# Binding the exposed strand of a Flavobacterium DUF1214 protein

An arginine stands out in this site as its only helical residue, set beside a largely hydrophobic β-strand and the loops around it. The target is a DUF1214 domain-containing protein from Flavobacterium psychroterrae, possibly a single domain of it, and the binder is a 73-residue minibinder. All structures here are predictions, and every change in binding is computed from them rather than measured.

Target sequence: MDPKSEYVISGKKLDAKYWSITAYDENGFLIKNPINKYSYNLEDVKYEADSISYKINLSGVEKKENWLPINDVKKATLIIRLYLPSEKVRDNLTVETLPTIQKVK

Starting binder: RVDVIIIIGADNLYIVIIIELDDDEYRVTVIVIYPDGSRREVVYRYSRRDRSIVRIRVPVDGREFVIDVRLDF

The binder's first strand pairs with the target's strand and the residue just beyond it. Binder V2, V4, I6 and I8 make backbone hydrogen bonds with target L84, L82, I80 and L78, respectively, and their side chains meet a mostly hydrophobic surface that includes target L93 and L98. On the opposite face, binder D3, I5 and I7 lie against target Y83, R81 and I79. Each variant is built on the current lead, initially this starting design, and compared with it. Mutations always refer to the binder.

## The paired strand and its neighbours

I8V scores below the starting design. The isoleucine bonds to the backbone of target L78 and fits against L78, I80 and P99, whereas valine only grazes A76, T77, L78 and I101. Further along, binder V2 loses its backbone bond to target L84 and binder V4 leaves target L93. Removing one methylene group seems to loosen the pairing well beyond the mutated position.

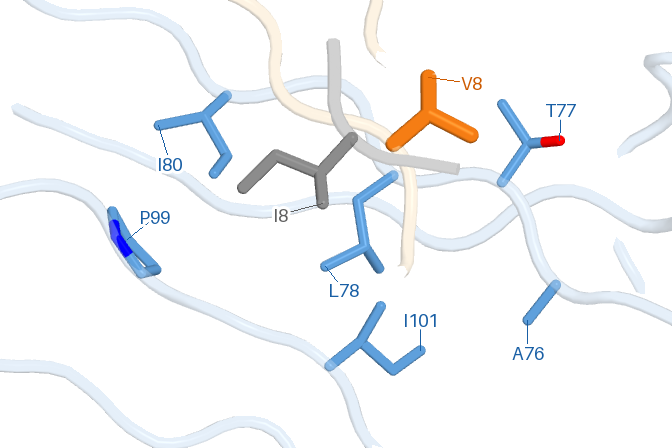
I8V near target L78, I80 and P99, with the old side chain in gray, the new one in orange and target residues in blue. These views use one predicted model apiece and draw its polar contacts as dashes; the text follows the consensus of the predictions, so the two can differ.

With E20T+R70Q, the predicted effect is negative. Binder E20, on the second strand, has only a marginal contact with target R90, and threonine has no lasting contact at all. On the sixth strand, R70 makes a hydrogen bond through its backbone to target R81, which glutamine merely brushes. Binder F73 picks up target Y83, but the pair of mutations is still set aside.

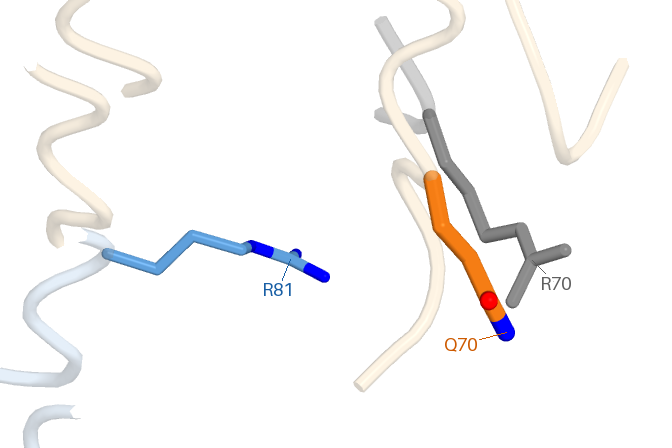
R70Q beside target R81.

Predicted affinity falls with I5L+I18V. Binder I5 rests on target R81, but leucine finds no stable partner, and position 18 on the second strand trades target L93 for L82 and P85. The binder shifts, gaining contacts through R39 and F73 while V2 and V4 lose their backbone bonds to target L84 and L82. That frayed pairing is a plausible cause, though it cannot be assigned to either mutation.

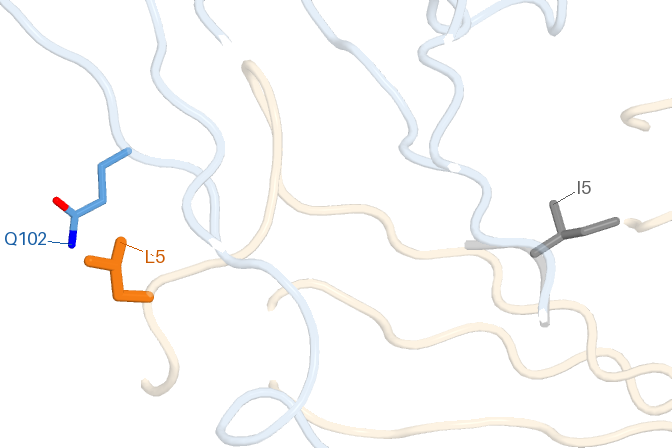
I5L near target Q102, with the old binder superimposed on the new pose.

D3S+I33P is predicted to be severely damaging. Beforehand, binder D3 lies against target Y83, and I33 on the third strand only skims target V95. Afterwards the model cannot place the binder reliably. Proline lacks the backbone NH that a sheet uses for hydrogen bonding and may disrupt the binder's fold, but serine's share is not separated out.

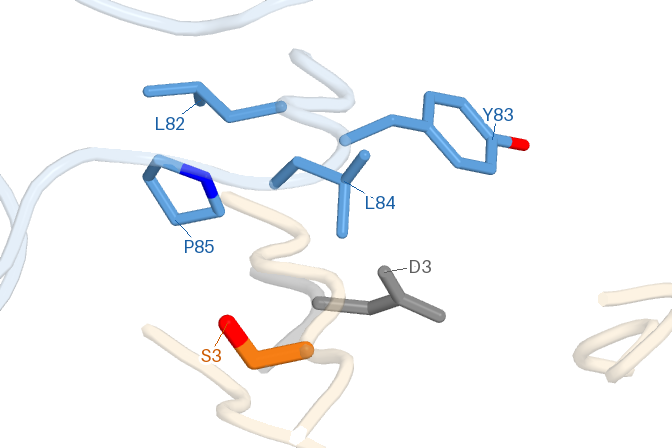
D3S with target L82, Y83, L84 and P85.

For D3I, the modelled interface improves. Position 3 keeps its contact with target Y83, and binder F73 now settles against target Y83 and L84. Isoleucine offers the aromatic ring a nonpolar surface in place of a carboxylate, and its β-branched shape favours a strand far more than aspartate does, so both effects may contribute. D3I is carried forward as the current lead.

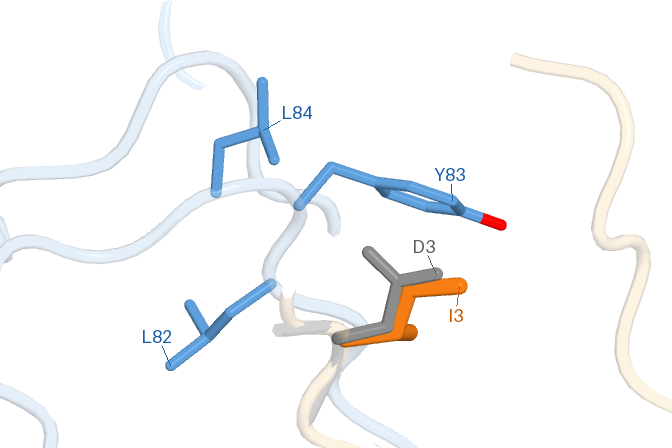
D3I alongside target L82, Y83 and L84.

## The face toward I80, L82 and L98

I6D scores far below the current lead. Binder I6 pairs with the backbone of target I80 and sits among the side chains of I80, L82 and L98. With aspartate there, no dependable bound arrangement emerges. In this pose the carboxylate would be buried among hydrocarbon groups with no countercharge, which probably explains the result.

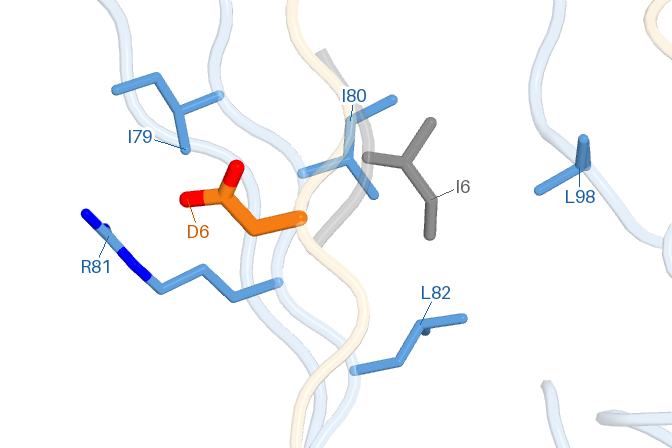
I6D among target I79, I80, R81, L82 and L98.

Under V2Q+I8H, the modelled interface deteriorates sharply. Both original residues anchor the pairing: binder V2 bonds to the backbone of target L84 and touches P85 and R90, while binder I8 bonds to L78 and touches I80 and P99. The variant has no trustworthy pose. Putting more polar, less strand-friendly residues at both ends may be more than the pairing can bear.

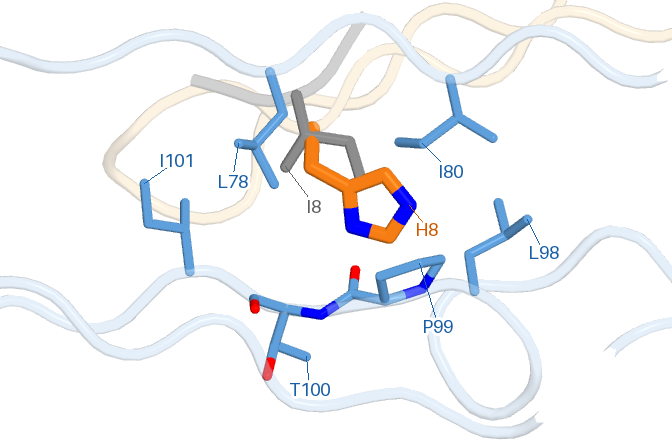
I8H near target L78, I80 and P99, with the variant superimposed on the earlier design's pose.

The predicted effect of I3L+I5Y is strongly negative. The two isoleucines cover target Y83 and R81, and without them the binder's position becomes too uncertain to describe contacts. Both replacements give up β-branching, and tyrosine adds considerable bulk. Either could be responsible, but keeping the strand broadly hydrophobic is evidently not enough in the model.

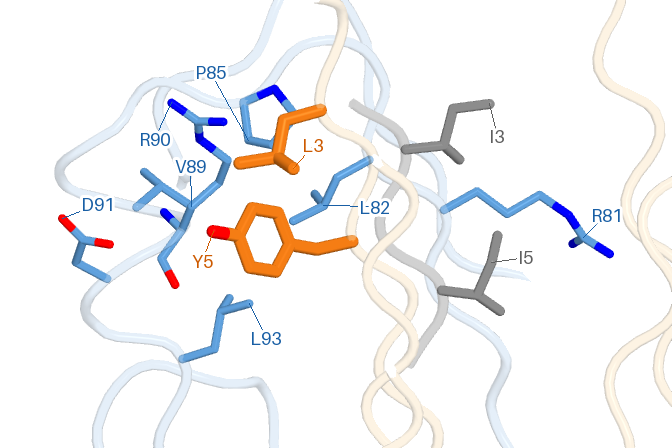
I5Y and I3L near target R81, L82, P85 and R90, with the variant overlaid on the earlier design's pose.

I6F+I33Y lowers predicted affinity. Phenylalanine retains the backbone bond to target I80 and the contacts with I80, L82 and L98, and also reaches L93. Position 33 stays peripheral, grazing target L93 but no longer V95. Binder D68 and R70 gain hydrogen bonds to target R81 and Y83, while binder Y14 loses its bond to the backbone of target P99. The larger rings may crowd the area, although these contacts do not clearly explain the decline.

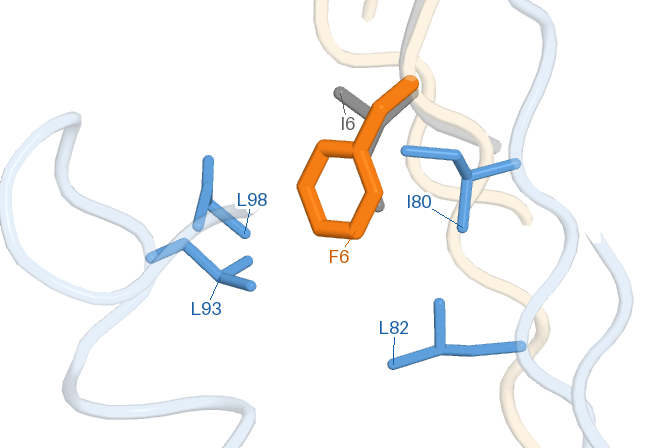
I6F with target I80, L82, L93 and L98.

## The T77 and L78 end of the strand

G9Y+A10I is predicted to be advantageous. The original glycine and alanine, at the end of the binder's first strand, make only glancing contacts around target A76 and I101. Now Y9 bonds to the backbone of target L78 and lies against I101, and I10 rests on target T77. Both new residues suit a strand better and offer more surface, though neither is tested alone. This variant becomes the current lead.

The pose also moves, shifting the pairing by one residue. Binder I3 replaces V2 as the backbone partner of target L84, I5 pairs with L82, and Y9 takes over L78 from I8. Because side chains alternate along a strand, they swap faces: binder I5 now points toward target L82 and L93, while V4, I6 and I8 lie on target Y83, R81 and I79.

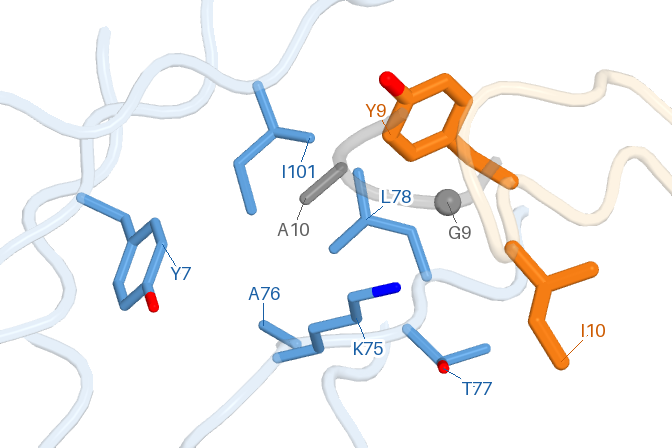
G9Y and A10I with target K75, A76, T77, L78 and I101.

## Around R90 and L93

R39N scores below the current lead. From the binder's fourth strand, R39 donates a hydrogen bond to the backbone of target L93. The much shorter asparagine makes no persistent contact, and the binder adopts a different pose. This single mutation suggests that arginine's reach helps hold the binder in position.

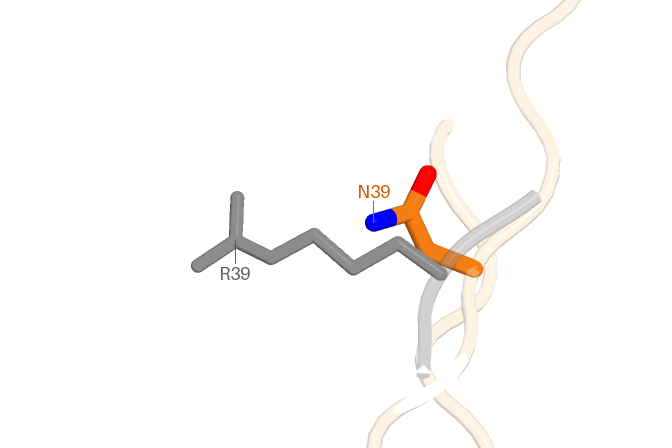
R39N with the old binder superimposed on the new pose and no target residue near enough to draw.

With I18L+I33V, the modelled interface deteriorates. In the current lead, binder I18 leans on target R90, and I33 lightly touches target V95 and L98. Neither replacement maintains a contact, and the binder docks differently. Both mutations are chemically conservative, so side-chain shape may matter here, either against the target or within the binder's own sheet.

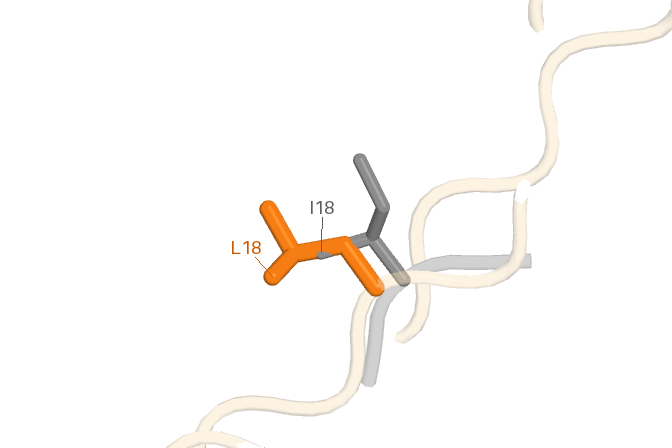
I18L with the old binder overlaid on the new pose and no target residue within drawing range.

Predicted affinity falls steeply for I5F+E20M. Phenylalanine preserves isoleucine's backbone bond to target L82 and its contacts with L82, P85, R90 and L93. Methionine, however, gives up the salt bridge that binder E20 forms with target R90 in this pose. Binder I18 also leaves R90, and binder I6 leaves target R81. The missing charge pair is a likely contributor, but the bulky ring could also be displacing its neighbours.

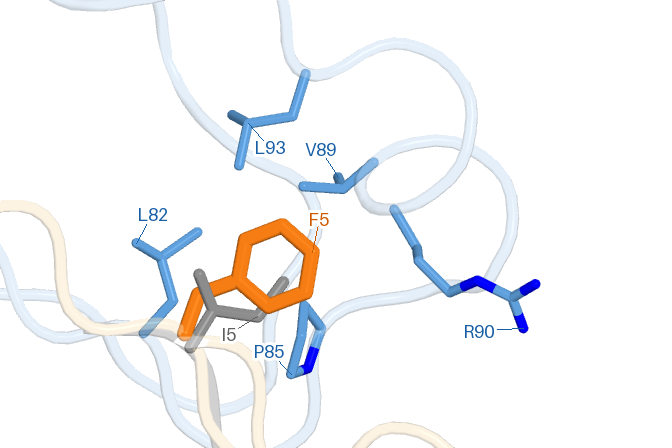
I5F among target L82, P85, V89, R90 and L93.

## Along the strand from K75 to Y83

I5L+I10H has a negative predicted effect. Binder position 5 gives up its backbone bond to target L82 and its hydrophobic pocket, and the leucine lies on target R81 instead, a contact that binder I6 loses. Histidine at position 10 meets target K75 rather than T77. This pattern resembles the starting alignment, hinting that the strand slips back when these isoleucines are replaced.

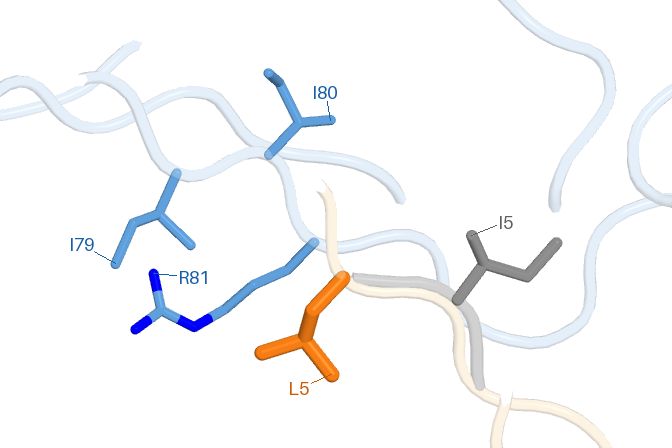
I5L near target I79, I80 and R81, with the old binder superimposed on the new pose.

Y9L+D11S is predicted to be tolerated, with essentially no net change. Leucine keeps the backbone bond to target L78 and the contact with I101, and adds side-chain contacts with L78 and T100. In the adjoining loop, serine forfeits the salt bridge between binder D11 and target K75, and binder I6 again loses target R81. Either the effects offset each other or neither matters much. The current lead stays as it is.

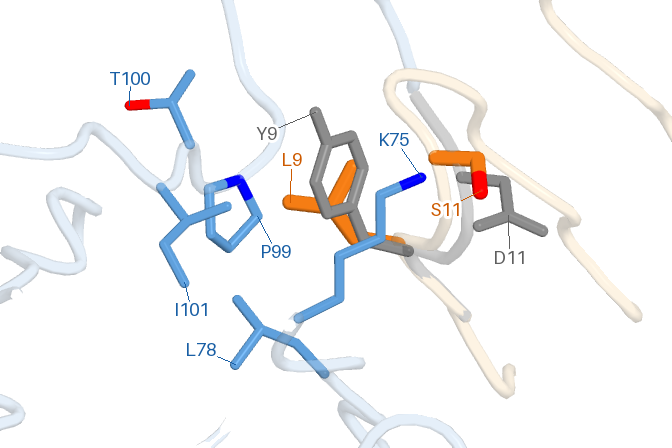
Y9L and D11S with target K75, L78, P99, T100 and I101.

I8D+D11E scores far below the current lead. Binder I8 covers target I79, whereas the aspartate forms a salt bridge with target K75, and the glutamate at position 11 no longer holds that lysine. The pose shifts: binder I10 meets K75, I3 loses its backbone bond and side-chain contact with target L84, and V4 leaves target Y83. The relocated charge pair appears to be a poor exchange for hydrophobic contact and intact pairing.

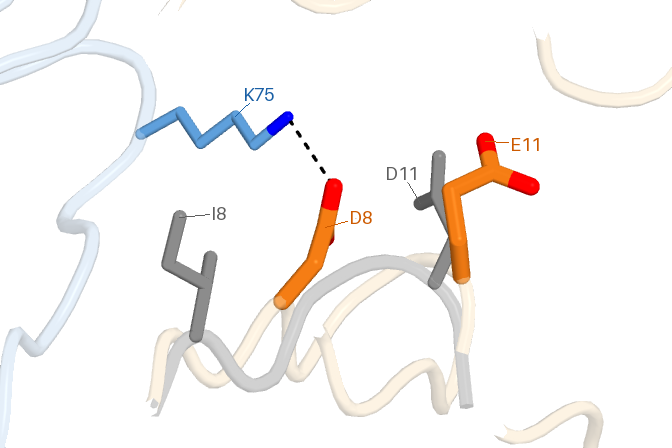
I8D and D11E near target K75, with the old binder overlaid on the new pose.

Predicted affinity rises with V4K+I6D. Lysine keeps valine's contact with target Y83 but puts a positive charge near target R81. Aspartate only brushes target I80 and R81, where isoleucine lay against R81, and binder I3 loses its side-chain contact with target L84. These contacts do not explain the gain, and neither mutation is isolated in this pose. Both are carried forward.

The contrast with the earlier I6D variant is instructive. Position 6 then pointed into the cluster of target I80, L82 and L98, but since the shift it sits on the face bearing R81, where a carboxylate is presumably easier to accommodate.

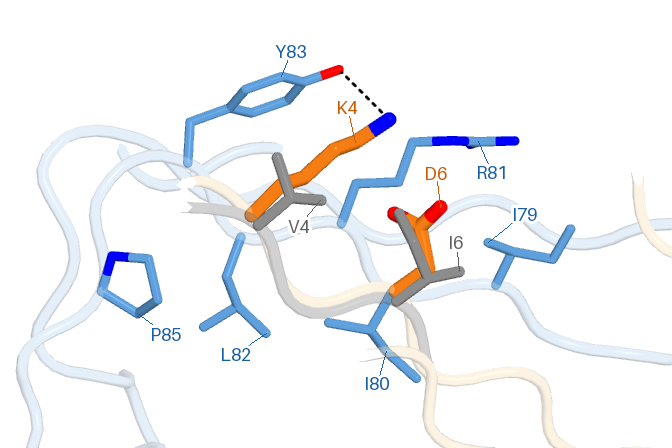
V4K and I6D beside target I80, R81, L82 and Y83.

## The complete interface

The best design overall combines D3I, V4K, I6D, G9Y and A10I. It scores far above the starting design, and its interface is predicted with confidence.

Final binder: RVIKIDIIYIDNLYIVIIIELDDDEYRVTVIVIYPDGSRREVVYRYSRRDRSIVRIRVPVDGREFVIDVRLDF

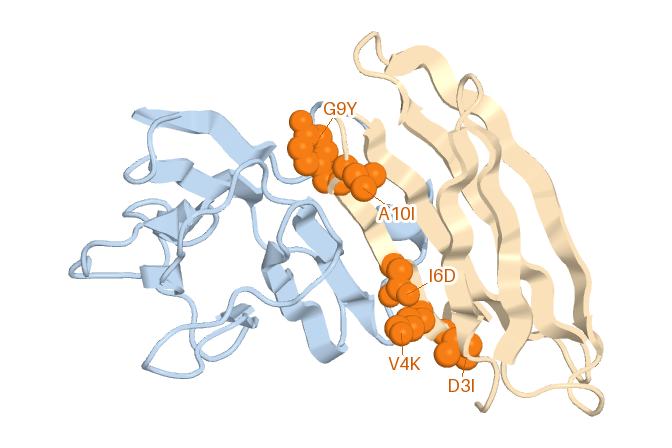
The whole final complex, with the target in pale blue, the binder in pale orange and side chains that differ from the start as orange spheres.

The predictions favor a binder strand that pairs continuously with the target, here through binder I3, I5, I7 and Y9 opposite target L84, L82, I80 and L78. Positions 5 and 7 carry the hydrophobic core, with isoleucines covering target I80, L82, P85, L93 and L98. Position 9 appears to suit a large hydrophobic residue, either tyrosine or leucine, against target L78 and I101. On the other face, isoleucines at binder positions 8 and 10 cover target I79 and T77, while the stretch beside target R81 and Y83 accepts the charged K4 and D6 together.

Around that strand, the predictions favor keeping binder I18 and the acidic E20 at target R90, and the long hydrogen-bond donor R39 at the backbone of target L93. Binder Y14 adds contact with target L98 and a bond to the backbone of P99. The salt bridge from binder D11 to target K75 looks more dispensable.

The predictions disfavor a charge facing the hydrophobic cluster. Variants that put leucine or an aromatic residue at binder position 5, or proline in the third strand, also fare poorly, although each carries a second mutation. Above all, the preferred side chain depends on the alignment of the strands, since a one-residue shift turns each position of the paired strand toward a different surface.